# Nanobody design against a Fusobacterium PfkB family carbohydrate kinase

Target kinase (possibly a single domain): EGIEVNGIEKDSSYETGRAYIYLKRDGESTISIFPGANNKLSPEDIEKNQNLFKNCSYCLISTEIPEPCIKKVIEIAKINNSKIILKPSSRKEVSNEILKEVEILVLNKTEFKLLSKNKKNIDEGGQYFLKNGVKNIIITSIKDGYTFINEEKIKKFSPINFPSLDITGSSDIFIATLASYLTKNFKLENSIEIAIYAAAFSTLHQGPSNGLMDRTSLEAYIEKVNPDLLKI

Starting nanobody: DVQLQASGGGSVQAGGSLRLSCVASQNISDFESVGWYRQVPGSQRERVALILREFPFYAGSVEGRFTISRDNAKNSIYLQMNNLKPEDSAVYYCRAASDNVYWGQGTQVTVSS

The target's site spans helical residues (Asp123, Glu124, Gln127, Leu130, Lys131, Glu189) and a strand-and-loop stretch from Ile149 to Ile154, including the acidic Glu151 and Glu152. The nanobody meets it with CDR1, CDR2, CDR3 and framework residues, numbered sequentially rather than by an antibody scheme.

All structures and outcomes here are a model's predictions, not laboratory measurements. Each step modifies the reference, the best design so far, and is compared with it. Replacements are always in the nanobody.

## 1. Positions 32 and 55

Leucine in place of Glu32 (CDR1), with arginine in place of Phe55 (CDR2), gives a far poorer predicted binder. Glu32 lies against the target's Lys153, and Phe55 against its Asp123 and Gln127. Arginine might seem suited to Asp123, but the variant cannot be placed reliably, and neither replacement can be singled out.

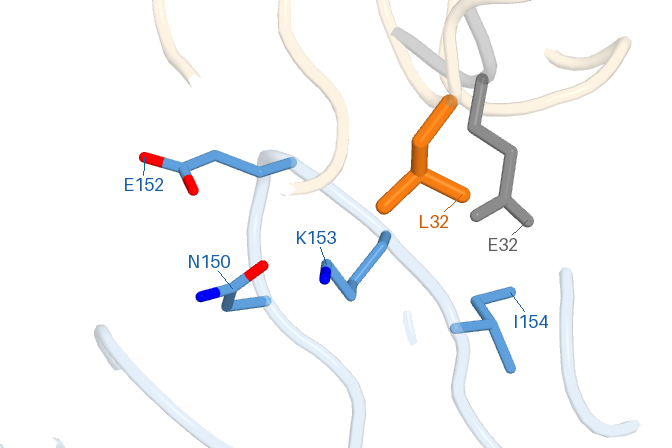
Leucine in place of Glu32, overlaid on the earlier pose near target Asn150 and Glu152 to Ile154, with the old side chain gray, the new orange and the target blue. The close-ups each come from a single predicted structure, whose polar contacts are dashed; the discussion ignores those that don't recur across predictions.

## 2. Positions 55 and 95

With glutamine in place of Phe55 and lysine in place of Arg95 (CDR3), the nanobody is a better predicted binder. Gln55 only grazes the target's Asp123, Glu124 and Gln127, polar neighbours that may suit an amide better than a ring. Lys95 keeps both salt bridges, to target Glu151 and Glu152, while leaning toward Glu152. The nanobody's Arg47 and Phe57 add contact with Glu151 and Lys131, respectively. The replacements share the credit and enter the reference.

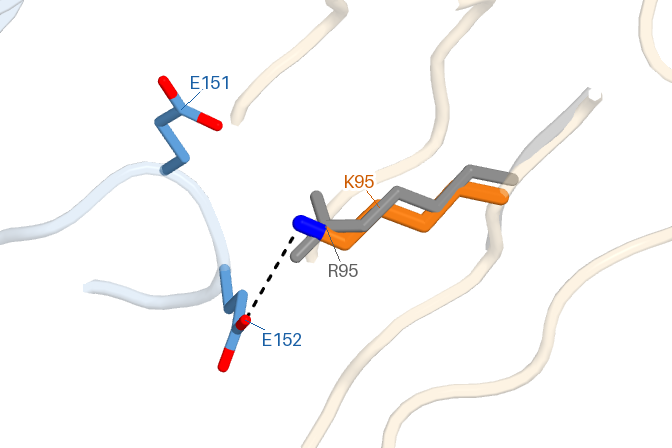
Lysine in place of Arg95, with target Glu151 and Glu152.

## 3. Positions 33 and 97

Asparagine in place of Ser33 (CDR1) and proline in place of Ala97 (CDR3) make a much poorer predicted binder. Both original residues touch the target's Glu152, and Ser33 hydrogen-bonds to the Glu151 backbone. No dependable pose emerges, perhaps through crowding or a distorted CDR3.

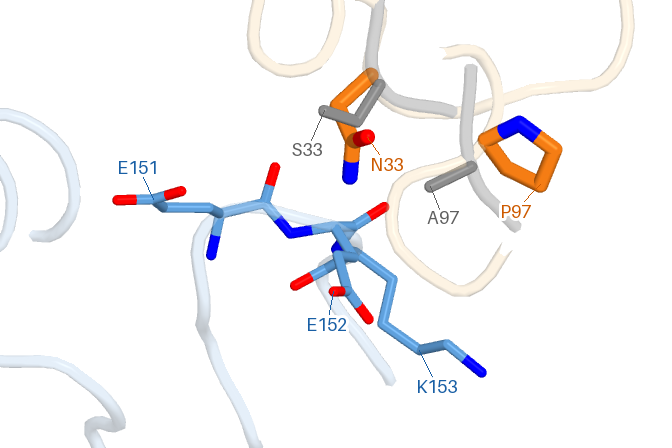
Asparagine in place of Ser33 and proline in place of Ala97, overlaid on the earlier pose near target Glu151 to Lys153.

## 4. Positions 52 and 55

Arginine in place of Leu52 (CDR2), alongside asparagine in place of Gln55, yields a far poorer predicted binder. Leu52 rests on the target's Lys153 and Ile154, where a positive charge may be unwelcome. Shortening the lightly engaged Gln55 could also matter; the uncertain pose cannot settle this.

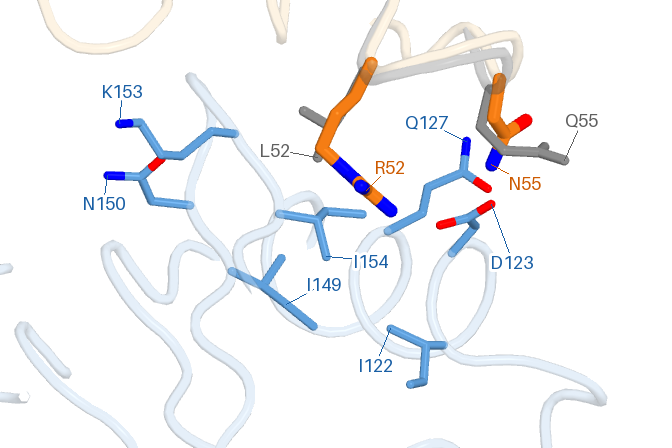
Arginine in place of Leu52 and asparagine in place of Gln55, overlaid on the earlier pose near target residues including Asp123, Gln127, Lys153 and Ile154.

## 5. Position 57

Isoleucine in place of Phe57 (CDR2) makes a better predicted binder and joins the reference. It covers the same target residues, Gln127, Leu130 and Lys131. Nearby, Gln55 settles against target Asp123, while Arg47 loses its added contact with Glu151. The smaller hydrophobic side chain may let CDR2 sit more snugly on the helix.

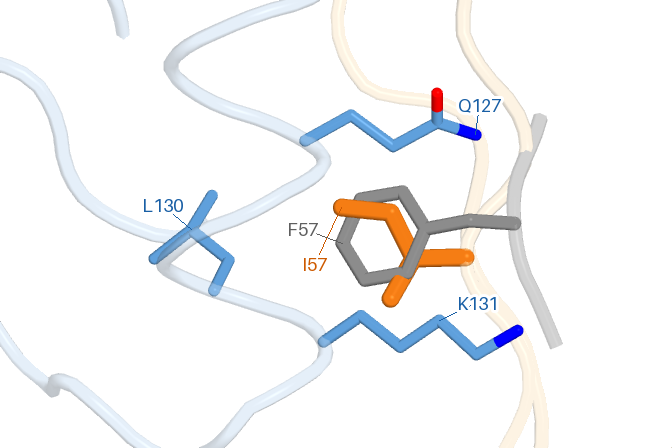
Isoleucine in place of Phe57, with target Gln127, Leu130 and Lys131.

## 6. Positions 33 and 58

The variant with arginine in place of Ser33 and glutamine in place of Tyr58 (CDR2) is a much poorer predicted binder. Its placement is unclear. Tyr58 merely brushes the target's Lys131, so suspicion falls on position 33, where arginine may be too large despite the acidic surroundings.

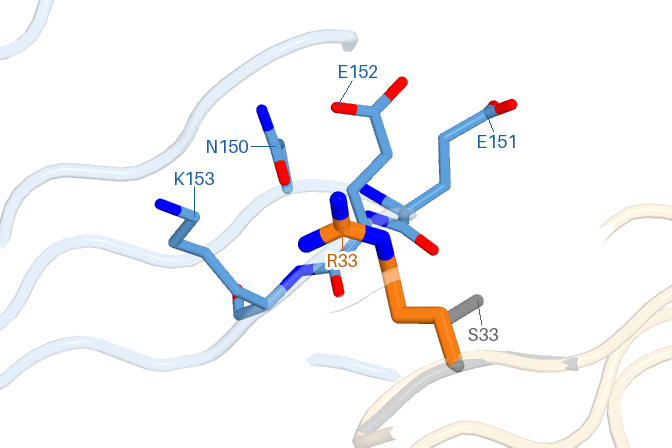
Arginine in place of Ser33, overlaid on the earlier pose near target Asn150 to Lys153.

## 7. Position 56

Threonine in place of Pro56 (CDR2) leaves predicted binding about the same, so the reference stands. Both residues hydrogen-bond to the target's Gln127 through their backbone, which may explain the tolerance.

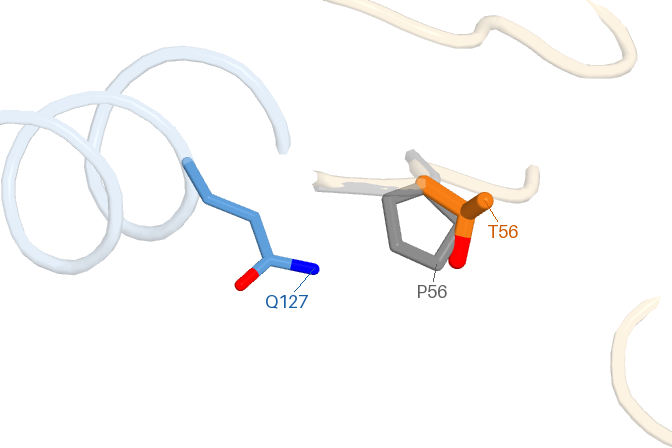
Threonine in place of Pro56, with target Gln127.

## 8. Positions 33 and 97

Tyrosine in place of Ser33 and tryptophan in place of Ala97 produce a far poorer predicted binder. Large rings replace small side chains beside the target's Glu152, and the model finds no convincing arrangement. Lack of room at either position is a plausible cause.

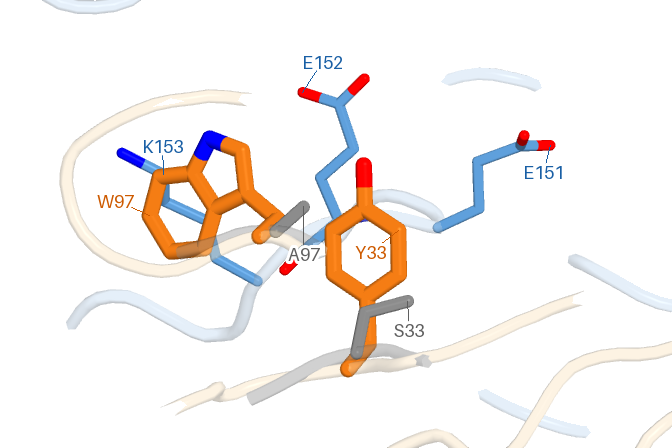
Tyrosine in place of Ser33 and tryptophan in place of Ala97, overlaid on the earlier pose near target Glu151 to Lys153.

## 9. Positions 33 and 58

Arginine in place of both Ser33 and Tyr58 gives a much poorer predicted binder. As in step 6, the pose is unreliable. The shared Arg33 points to the loss of serine's close fit against target Glu151 and Glu152, though Arg58 might also repel the target's Lys131.

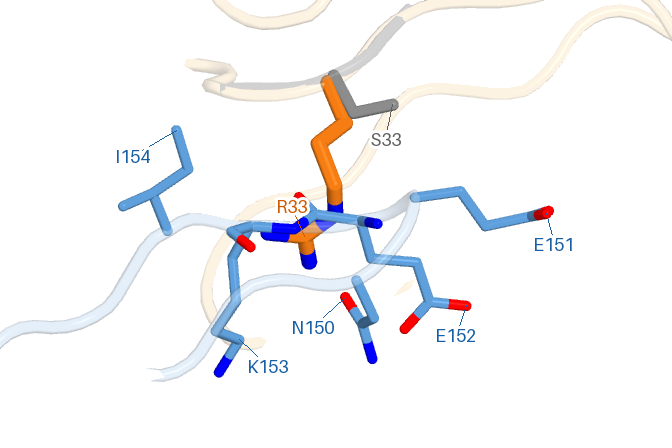
Arginine in place of Ser33, overlaid on the earlier pose near target Asn150 to Ile154.

## 10. Positions 52 and 95

With phenylalanine in place of Leu52 and glutamine in place of Lys95, the design is a far poorer predicted binder. Glutamine cannot supply the salt bridge that Lys95 makes with target Glu152, and the ring may crowd target Lys153 and Ile154. With no trustworthy pose, both remain suspects.

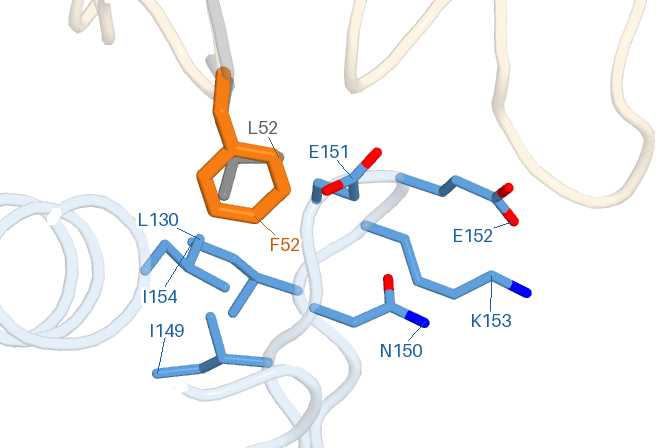
Phenylalanine in place of Leu52, overlaid on the earlier pose near target Leu130 and Ile149 to Ile154.

## 11. Positions 33 and 98

Aspartate in place of Ser33, plus threonine in place of Ser98 (CDR3), makes a much poorer predicted binder. Ser98 only skims the target's Glu152 and Lys153. The complex is not confidently resolved, but the likelier problem is Asp33, which brings bulk and negative charge to two target glutamates.

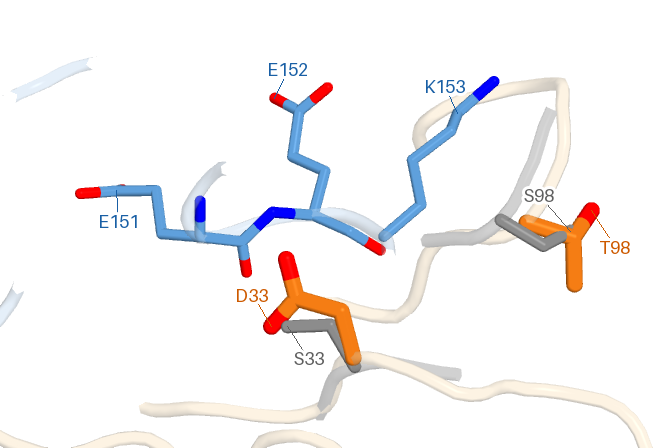
Aspartate in place of Ser33 and threonine in place of Ser98, overlaid on the earlier pose near target Glu151 to Lys153.

## 12. Positions 50 and 95

Lysine in place of Leu50 (CDR2) and glutamine in place of Lys95 result in a far poorer predicted binder. Leu50 lies against target Glu151, yet moving the positive charge there yields no reliable pose. Together with step 10, this suggests the charge is needed at position 95.

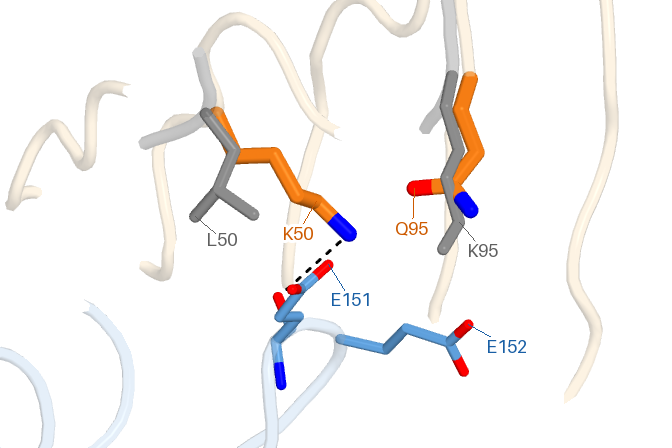
Lysine in place of Leu50 and glutamine in place of Lys95, with target Glu151 and Glu152.

## 13. Positions 32 and 56

Glutamine in place of Glu32, combined with threonine in place of Pro56, is a better predicted binder and becomes the reference. Like Glu32 in the preceding reference, Gln32 touches target Lys153 and hydrogen-bonds to the Ile154 backbone. Thr56 keeps the bond to target Gln127, while the nanobody's Arg53 loses its hydrogen bond to Ile154. These contacts do not explain the gain. Thr56 alone changed little in step 7, which implicates Gln32 or the combination.

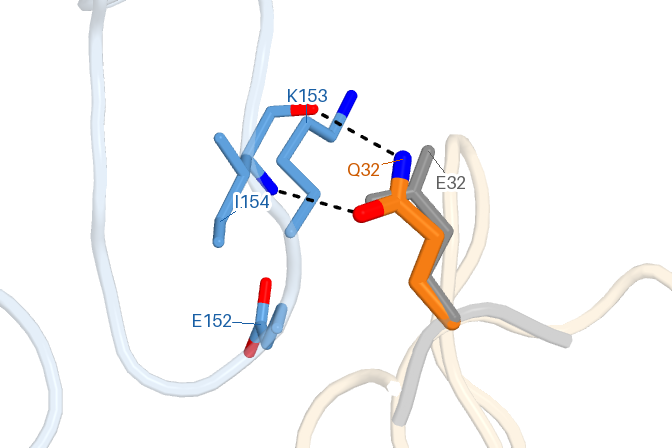
Glutamine in place of Glu32, with target Glu152 to Ile154.

## 14. Position 58

Threonine in place of Tyr58 gives a comparable predicted binder and is not kept. Either residue scarcely reaches the target's Lys131. The ring appears dispensable, strengthening the case against Arg33 in steps 6 and 9.

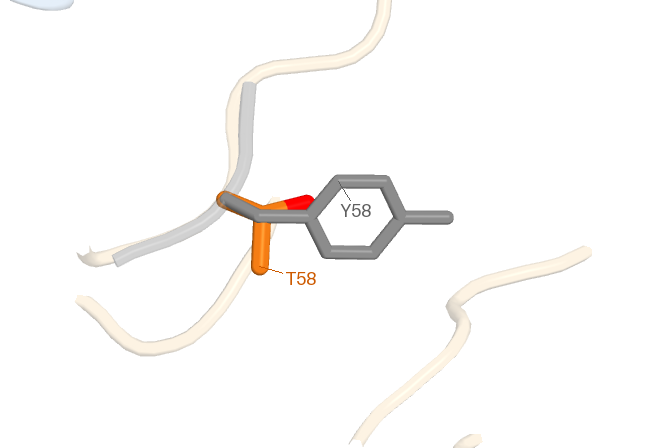
Threonine in place of Tyr58, with no target residue close enough to draw.

## 15. Position 98

With arginine in place of Ser98, predicted binding is essentially unchanged, and the reference stays. The backbone hydrogen bond that Ser98 now makes to target Lys153 gives way to a glancing contact. The nanobody's Tyr37 loses some contact with Glu151, and its Asp99 loses both a salt bridge to Lys153 and an unfavorable proximity to target Glu189. These effects may offset one another.

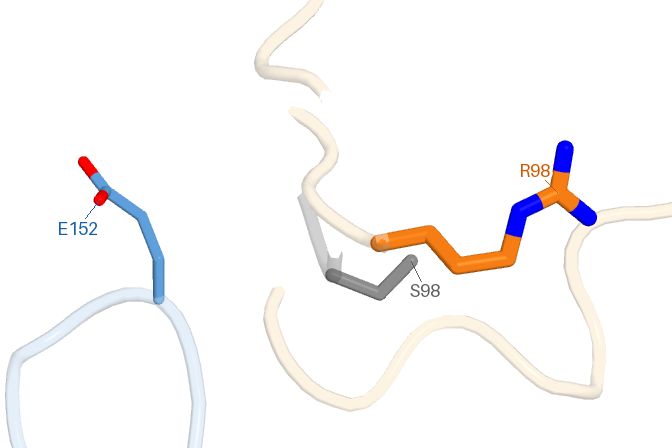
Arginine in place of Ser98, with target Glu152.

## The resulting design

The best design comes from step 13 and carries Gln32, Gln55, Thr56, Ile57 and Lys95. It is a far better predicted binder than the start, with a confidently modelled interface.

Final nanobody: DVQLQASGGGSVQAGGSLRLSCVASQNISDFQSVGWYRQVPGSQRERVALILREQTIYAGSVEGRFTISRDNAKNSIYLQMNNLKPEDSAVYYCKAASDNVYWGQGTQVTVSS

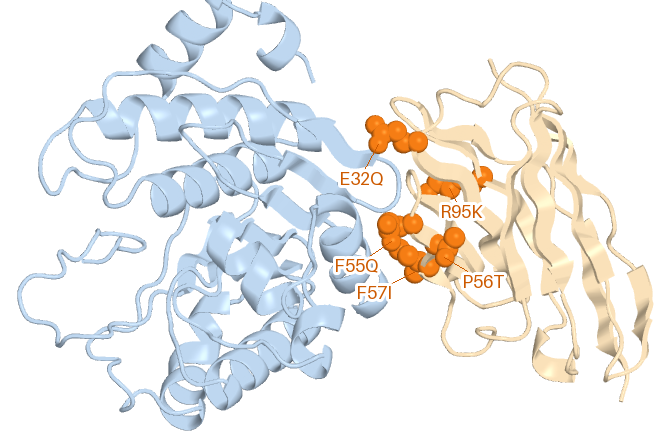
The final complex, target pale blue and nanobody pale orange, with side chains that differ from the start as orange spheres.

## What the predictions favor

The target's Glu151 and Glu152 appear to anchor the interface. The predictions favor meeting them with positive charges at nanobody positions 47 and 95, hydrogen bonds from Tyr37 and Ser33, and close contact from Leu50, Ala97 and Val101. Target Lys153 and Ile154 suit leucine at 52 and glutamine at 32.

Along the helix, the favored arrangement is glutamine at 55, a compact hydrophobic residue at 57, and salt bridges from Arg53 to target Asp123 and from Glu63 to target Lys131. Positions 56, 58 and 98 show some tolerance.

The predictions argue against enlarging Ser33 or Ala97, substituting bulkier or charged residues for Leu50 or Leu52, and neutralizing position 95. These cautions all rest on paired replacements, so individual blame remains an inference.